# Stepwise mutation of a nanobody against a NIPSNAP domain-containing protein

The target is a NIPSNAP domain-containing protein from the Nitrospinae/Tectomicrobia group.

Target sequence: MLYSLRTHHVAPGKMDDFHKLRREALPFFEKHGIRVVGYWKTEIGPSPCVVSLTAFQDWAHYEKAQGSLVADPEFKKLMGRFQGLSLRTETVILRPTDYSPLQ

Starting nanobody, with both chains numbered sequentially from their first residue: QVQLQESGGGLVQAGGSLRLSCAASGRTDSIDLMGWYRQAPGKERELVATITSYGDPYYADSVRGRFTIARDNAKNTVYLQMNSLNPEDTAVYYCNAMRILDDTPGFKHYWGQGTQVTVSS

A model of the two together, with the target as the first chain:
């Protein structure tokens, strides 16, 4: 399995709007065959973040599914409404170690 | 922005070996992943192998144990050593480079022109 970990640094005062938009995005992941492992928010940490983890079978699946997601015109419209809600987002692509419970 | 040049394809008998090379030029400092895809006539392009900038390889099940991918970061070049070739490996092999995006979901990818590999029985 291949995992995409995205950390959204939410702009001051925008957390409720951010959560609303993320809820609206959920159907698009299912539509494009992307498994959402989870969404988390910072409970204690240096800044308010929302963290997402999505799963892919391999790099071929990532290219096809993530590519089709970002090309979807309705998803593009939704992402346009995201403007100003996040200061920055960081992406890390992960593979499980052989000792990880999640493979 | 990134140019990929493949070499090393050709005709080989079943059981034989070939080594493919792909040299990247241009704005190569932002490439996160390099690799090889292949497309046989009438089939979809499929992943063969990838390697990260850290040198971590990944192989499709159909080639695992037979093919080896390696990366020379100093030369911005990846190699695919293909051993124990069979006629089902016959395809055009494409070099691919990918950059994962941060603020925007998604990625950018670059493709070479392809090199033919033909395995005769």
């Amino acid at each position: 399995m291949l995992y995409s970990l995205r950390t959204h640094h939410v702009a001051p005062g925008k957390m409720d709007d951010f959560h609303k938009l993320r809820r609206e995005a959920l159907p698009f992941f299912e539509k494009h065959g992307i498994r959402v492992v989870g969404y988390w928010k910072t409970e204690i940490g240096p800044s308010p973040c929302v963290v997402s983890l999505t799963a892919f079978q391999d790099w071929a699946h990532y290219e096809k599914a993530q590519g089709s997601l970002v090309a979807d015109p309705e998803f593009k419209k939704l992402m346009g409404r995201f403007q100003g809600l996040s200061l920055r987002t960081e992406t890390v692509i992960l593979r499980p170690t052989d000792y990880s419970p999640l493979q | 922005q990134v140019q990929l040049q493949e070499s090393g394809g050709g005709l080989v008998q079943a059981g034989g070996s070939l080594r493919l090379s792909c040299a990247a030029s241009g704005r190569t400092d932002s490439i996160d992943l390099m690799g090889w895809y292949r497309q046989a006539p009438g089939k979809e392009r499929e992943l063969v192998a990838t390697i990260t900038s850290y040198g971590d390889p990944y192989y499709a099940d159909s080639v695992r144990g037979r093919f080896t991918i390696a990366r020379d970061n100093a030369k911005n070049t990846v190699y695919l050593q293909m051993n124990s070739l069979n006629p089902e490996d016959t395809a055009v092999y494409y070099c691919n480079a990918m950059r994962i995006l941060d603020d925007t979901p998604g990625f950018k990818h670059y493709w070479g022109q392809g090199t033919q590999v033909t395995v005769s029985s």

Every structure and every outcome described here is computed by a structural model, so the effects are likely but have not been tested by experiment.

## 1. D to T at position 102

Position 102 lies in CDR3, the nanobody's third binding loop. In the starting design, D102 faces strand residues of the target: its side chain hydrogen-bonds to the backbone of T91 and rests against E90, while its own backbone hydrogen-bonds to R6.

The mutation is predicted to be beneficial, and T102 enters the running best. The new residue keeps only a backbone hydrogen bond, now to the target's T91. Nearby, the binder's Y37 settles against E63 and its Y58 shifts from R95 to W59, though M98 loses its contacts with W59 and E63. A likely reason for the gain is charge: D102 placed a negative side chain beside the target's negative E90, and threonine does not.

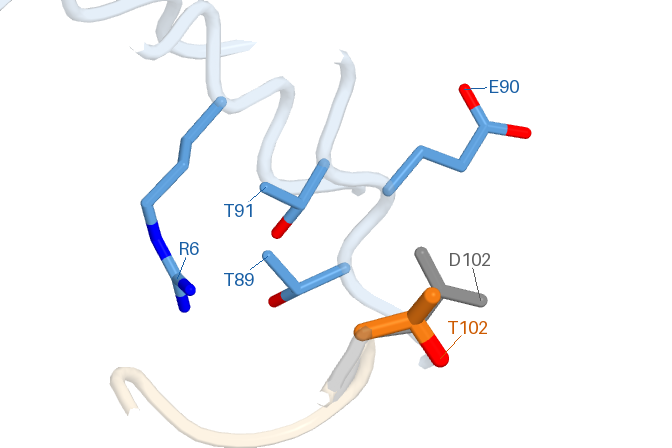
Close-up of D to T at position 102 with the target's R6, T89, E90 and T91; the old side chain is gray, the new one orange and the target residues blue. Each close-up shows one of several predicted models, with close polar atoms joined by dashes; some don't hold up in repeat predictions, and the text doesn't count them.

## 2. L to N at position 101 and F to Y at position 107

Both residues are in CDR3. L101 only grazes the target's R6 and T91, whereas F107 lies against the helix residues Y62, E63, Q66 and G67.

This pair ranks far lower, and the running best is unchanged. The model cannot place either new side chain reliably, so there are no new contacts to interpret. Both mutations add polarity to greasy side chains, which may be the problem, but the step cannot say which one does the harm.

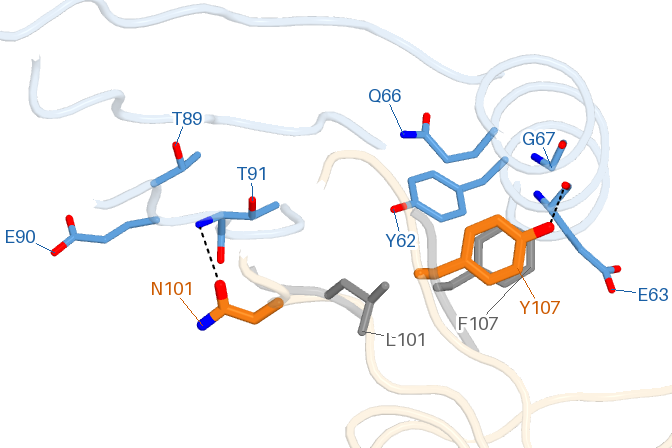
Close-up of L to N at position 101 and F to Y at position 107, with the target's Y62, E63, Q66, G67, T89, E90 and T91.

## 3. T to H at position 102 and T to Q at position 104

Position 102 changes again, together with its near neighbor in CDR3. T102 offers the target's T91 a backbone hydrogen bond, and T104 makes only slight contact with R6.

The double mutant is expected to be a stronger binder, and both mutations are carried forward. The side chain of H102 hydrogen-bonds to the backbone of T91 and also packs against that residue, while the backbones of H102 and Q104 each hydrogen-bond to R6. The binder's M98 regains E63. Histidine is probably useful because it is both larger than threonine and polar, but the share owed to Q104 is unknown.

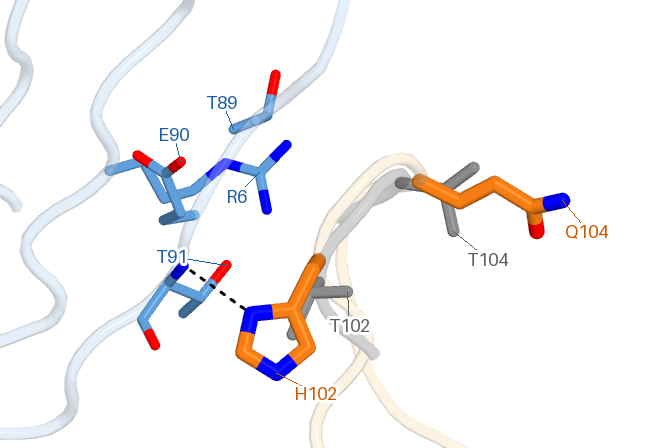
Close-up of T to H at position 102 and T to Q at position 104, with the target's R6, T89, E90 and T91.

## 4. S to G at position 30

S30 sits in CDR1, the first binding loop, and has no steady contact with the target.

The mutation is expected to help, and G30 joins the running best. Yet glycine does not touch the target either, and no other contact changes. The contacts therefore leave this gain unexplained.

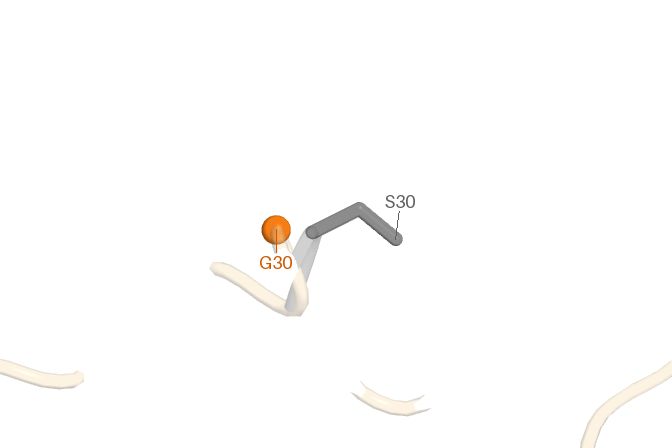
Close-up of S to G at position 30, where no target residue is close enough to be drawn.

## 5. D to P at position 103

D103, in CDR3, uses its side chain to hydrogen-bond to the backbone of the target's T89, a strand residue.

Proline here is predicted to be strongly deleterious, so D103 stays. The model finds no dependable position for P103 on the target. Proline has no polar side chain to replace the one that reached T89, which probably accounts for at least part of the loss.

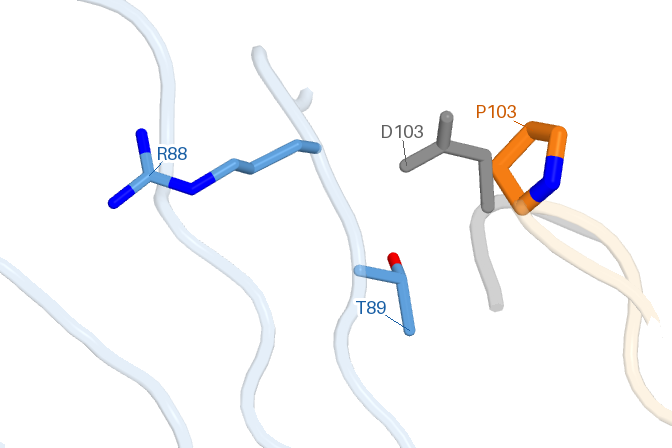
Close-up of D to P at position 103, with the target's R88 and T89.

## 6. T to M at position 50

T50 belongs to CDR2, the second binding loop, and packs against W59, a large aromatic residue on a target helix.

Methionine ranks lower, and the running best keeps T50. Although M50 is greasier, it makes no steady contact with W59, and the binder's Y37 lets go of E63. The longer side chain may simply be too big for the space that threonine fills.

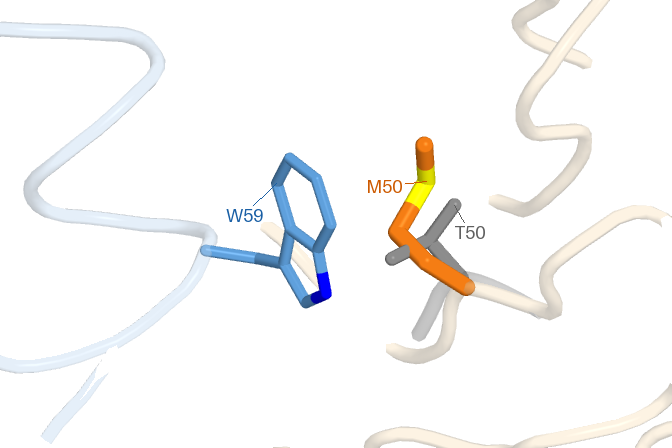
Close-up of T to M at position 50, with the target's W59.

## 7. G to L at position 106

G106 is a CDR3 residue with no side chain to speak of. It passes close to the target's Y62, Q66 and V70 without resting firmly on any of them.

Leucine is expected to hurt badly, and the mutation is dropped. L106 does gain a greasy contact with V70, M98 reaches W59, and H109 hydrogen-bonds to E63. Against that, the binder's Y58 gives up its hydrogenbond to D58 and its packing on W59, moving to R95, and Y37 loses E63. The added bulk probably disturbs the surrounding fit more than one new contact can repay.

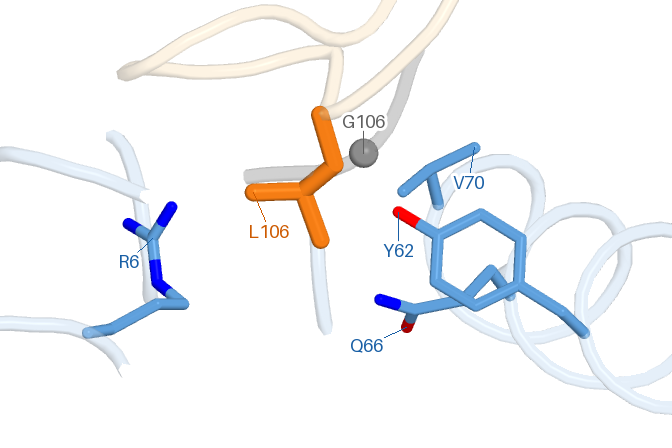
Close-up of G to L at position 106, with the target's R6, Y62, Q66 and V70.

## 8. H to T at position 102 and Q to S at position 104

This step returns position 102 to threonine and tries serine at 104. H102 holds T91 through its side chain and R6 through its backbone; Q104 also has a backbone hydrogen bond to R6.

The pair is predicted to be deleterious, and H102 and Q104 remain. T102 now only skims R6, T89, E90 and T91, while S104 keeps its backbone bond to R6. New hydrogen bonds from P105's backbone to Q66 and from H109 to E63 do not make up the difference. Losing histidine's larger polar side chain is the likeliest cause, though serine may contribute.

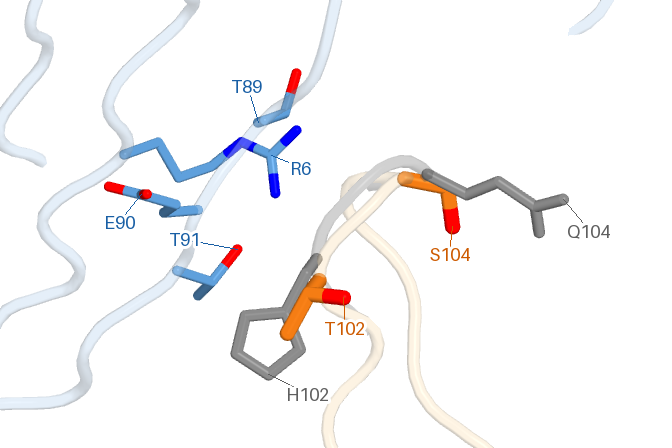
Close-up of H to T at position 102 and Q to S at position 104, with the target's R6, T89, E90 and T91.

## 9. L to P at position 101 and G to Y at position 106

In the running best, L101 gives the target's T91 a backbone hydrogen bond, and G106 still runs close to Y62, Q66 and V70.

Together these mutations rank far lower and are not kept. Neither new residue can be placed with any confidence. Tyrosine puts bulk at 106, as leucine did, and proline stiffens the loop at 101; either could be at fault.

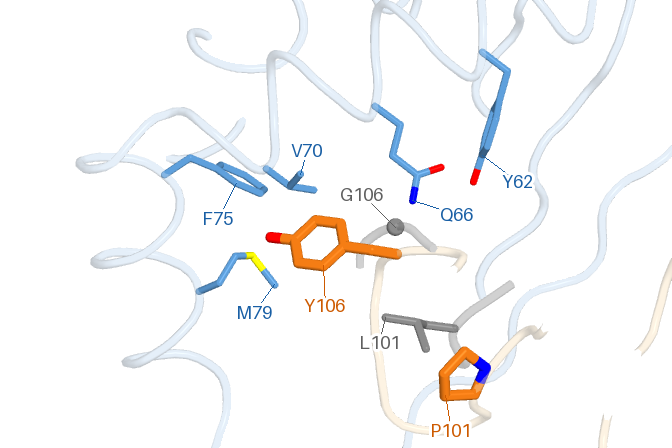
Close-up of L to P at position 101 and G to Y at position 106, with the target's Y62, Q66, V70, F75 and M79.

## 10. L to F at position 101

Here L101 changes alone, from one greasy side chain to a larger, aromatic one. The contact at stake is its backbone hydrogen bond to T91.

The variant is expected to be a weaker binder, so leucine stays. F101 keeps the bond to T91, and new links form between the binder's D56 and the target's R95, and between H109 and E63. The cost falls next door, where I100 loses Y62, T91 and I93. The larger ring may push its neighbor out of place.

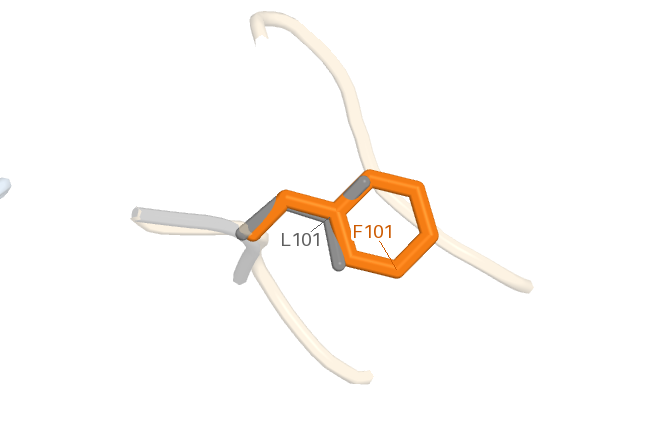
Close-up of L to F at position 101, where no target residue is close enough to be drawn.

## 11. L to G at position 33

L33, in CDR1, packs against the target's W59.

Its replacement by glycine is predicted to be severely deleterious, and the running best stands. No trustworthy placement emerges for the variant. Glycine has no greasy side chain to set against the tryptophan, which is probably what is missed.

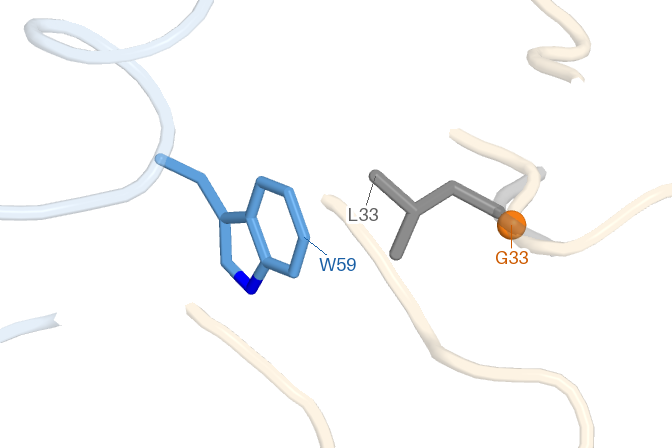
Close-up of L to G at position 33, with the variant laid onto the earlier design's pose and the target's W59 drawn.

## 12. L to Y at position 33 and L to N at position 101

Now L33, on W59, becomes a large aromatic residue, while L101, with its backbone bond to T91, becomes polar.

The combination ranks far lower and is set aside. The model settles on no clear position for either residue. Asparagine at 101 has now appeared in two failed pairs, but never alone, so the blame cannot be assigned.

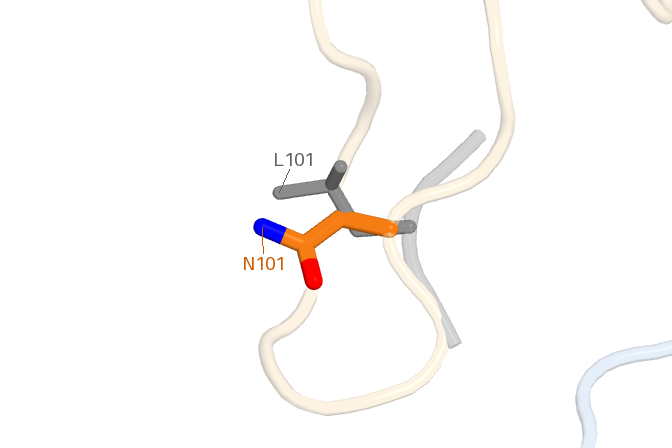
Close-up of L to N at position 101, where no target residue is close enough to be drawn.

## 13. L to A at position 33 and G to N at position 106

Alanine shortens the side chain that meets W59, and asparagine adds one at 106, beside Y62, Q66 and V70.

This too is expected to hurt a great deal, and neither mutation is kept. A33 has no steady contact with the target. N106 rests on V70, Y37 hydrogen-bonds to E63, M98 finds W59 and H102 touches E90, but L101 loses its backbone bond to T91, I100 loses Y62 and M98 leaves E63. Alanine is likely too small to reach W59, though the added bulk at 106 may matter as well.

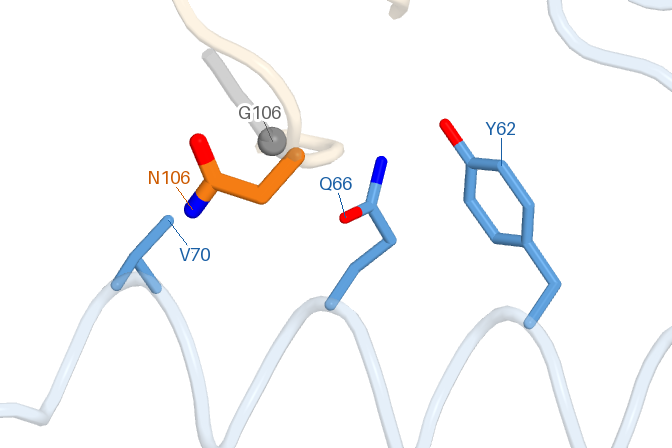
Close-up of G to N at position 106, with the target's Y62, Q66 and V70.

## 14. D to Y at position 103

D103 still hydrogen-bonds through its side chain to the backbone of T89. Tyrosine is much larger and uncharged.

It ranks lower, and D103 is retained. Y103 packs on the target's R88 and makes a backbone hydrogen bond to R6, but the bond to T89 is gone. These replacements seem to be worth less than the small acidic side chain's hold on the strand.

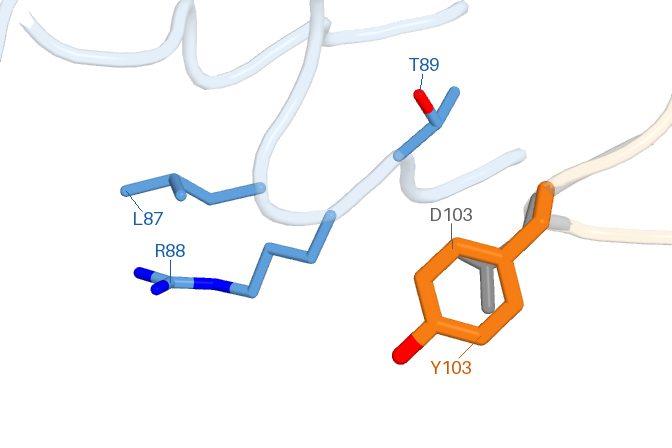
Close-up of D to Y at position 103, with the target's L87, R88 and T89.

## 15. I to H at position 100

I100, in CDR3, nestles among the target's W59, Y62, T91 and I93, touching both helix and strand.

Histidine here is predicted to be highly deleterious, and isoleucine remains. The model offers no reliable pose for H100. A polar ring is probably a poor match for these largely greasy surroundings.

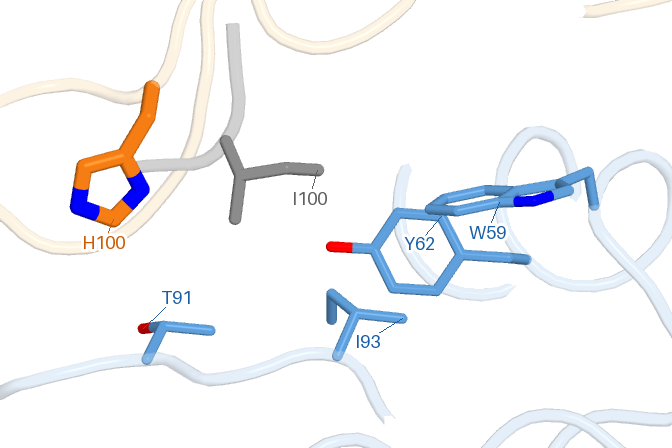
Close-up of I to H at position 100, with the variant laid onto the earlier design's pose and the target's W59, Y62, T91 and I93 drawn.

## 16. L to A at position 101

Alanine keeps position 101 nonpolar but removes most of the side chain. L101's steady contact is the backbone bond to T91.

The variant ranks far lower, and leucine stays again. A101 preserves that bond, and no other listed contact changes, so the contacts do not explain the drop. They do show that the backbone bond is not enough by itself; leucine's size seems to matter too.

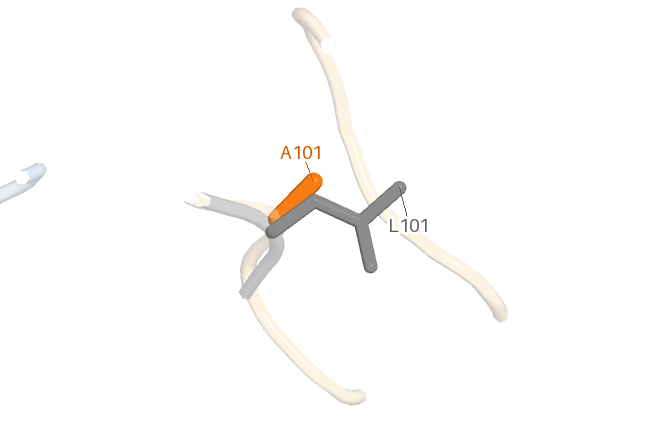
Close-up of L to A at position 101, where no target residue is close enough to be drawn.

## 17. L to I at position 33 and H to Y at position 102

L33 packs on W59, and isoleucine is a close relative. H102 holds T91 with its side chain and R6 with its backbone; tyrosine is larger.

The pair is expected to be a much weaker binder, and the running best is unchanged. I33 still packs on W59, and Y102 still packs on T91 and bonds to it through its backbone. The losses include H102's bond to R6, L47's contact with W59, Y37's with E63, and Y58's hydrogen bond to D58. Tyrosine's size may be to blame, but isoleucine cannot be cleared.

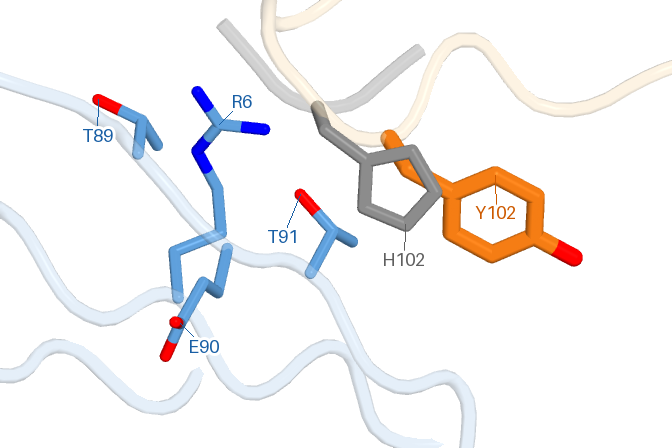
Close-up of H to Y at position 102, with the target's R6, T89, E90 and T91.

## 18. D to G at position 103

Glycine removes the side chain that ties D103 to the backbone of T89.

The mutation is predicted to be strongly deleterious and is rejected. G103 merely brushes R6 and T89, and the binder's T50 loses W59, although M98 picks up Y62. The missing polar side chain is the likely cause, in keeping with the other replacements at this position.

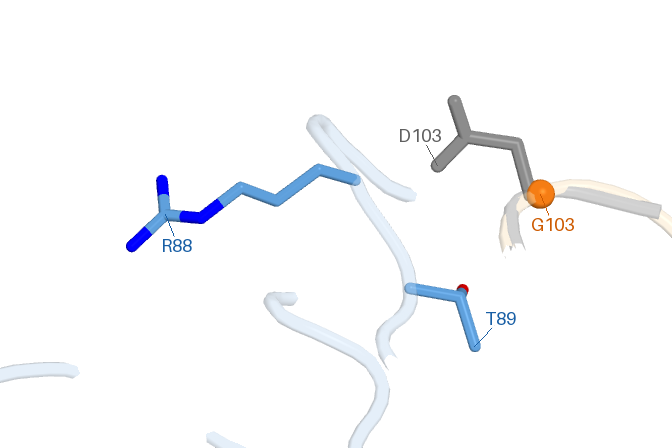
Close-up of D to G at position 103, with the target's R88 and T89.

## The best design

The overall best is the design reached at step 4. It carries S to G at position 30, D to H at position 102 and T to Q at position 104, and ranks far higher than the starting nanobody.

Final sequence: QVQLQESGGGLVQAGGSLRLSCAASGRTDGIDLMGWYRQAPGKERELVATITSYGDPYYADSVRGRFTIARDNAKNTVYLQMNSLNPEDTAVYYCNAMRILHDQPGFKHYWGQGTQVTVSS

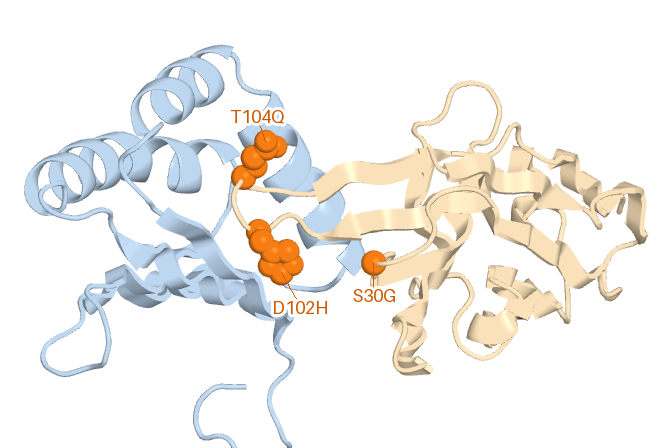
The whole final complex, with the target pale blue, the binder pale orange and the side chains that differ from the start shown as orange spheres.

## What this target wants from a binder

The predictions favor a greasy cluster around the target's W59. Leucine at 33 and isoleucine at 100 are the best choices tried there: glycine at 33 and histidine at 100 each fail alone. T50 does better than the longer methionine.

Along the target's strand, the predictions favor aspartate at 103, whose side chain reaches the backbone of T89; proline, tyrosine and glycine all do worse. At 102, histidine looks best and the original aspartate, beside E90, looks poor, but histidine was only ever tested with a second mutation. Leucine at 101 outranks both phenylalanine and alanine, so its size appears to matter as well as its backbone bond to T91.

On the helix side, F107 lies along Y62, E63, Q66 and G67, P105 packs on V70, F75 and M79, and R45 forms a salt bridge with E63. These look worth keeping, though F107 was changed only in a pair and the other two never. Glycine at 106 is best left alone: leucine there fares badly by itself, and larger residues fail in pairs. Finally, the gain from G30 is a reminder that a residue can matter in the predictions without touching the target.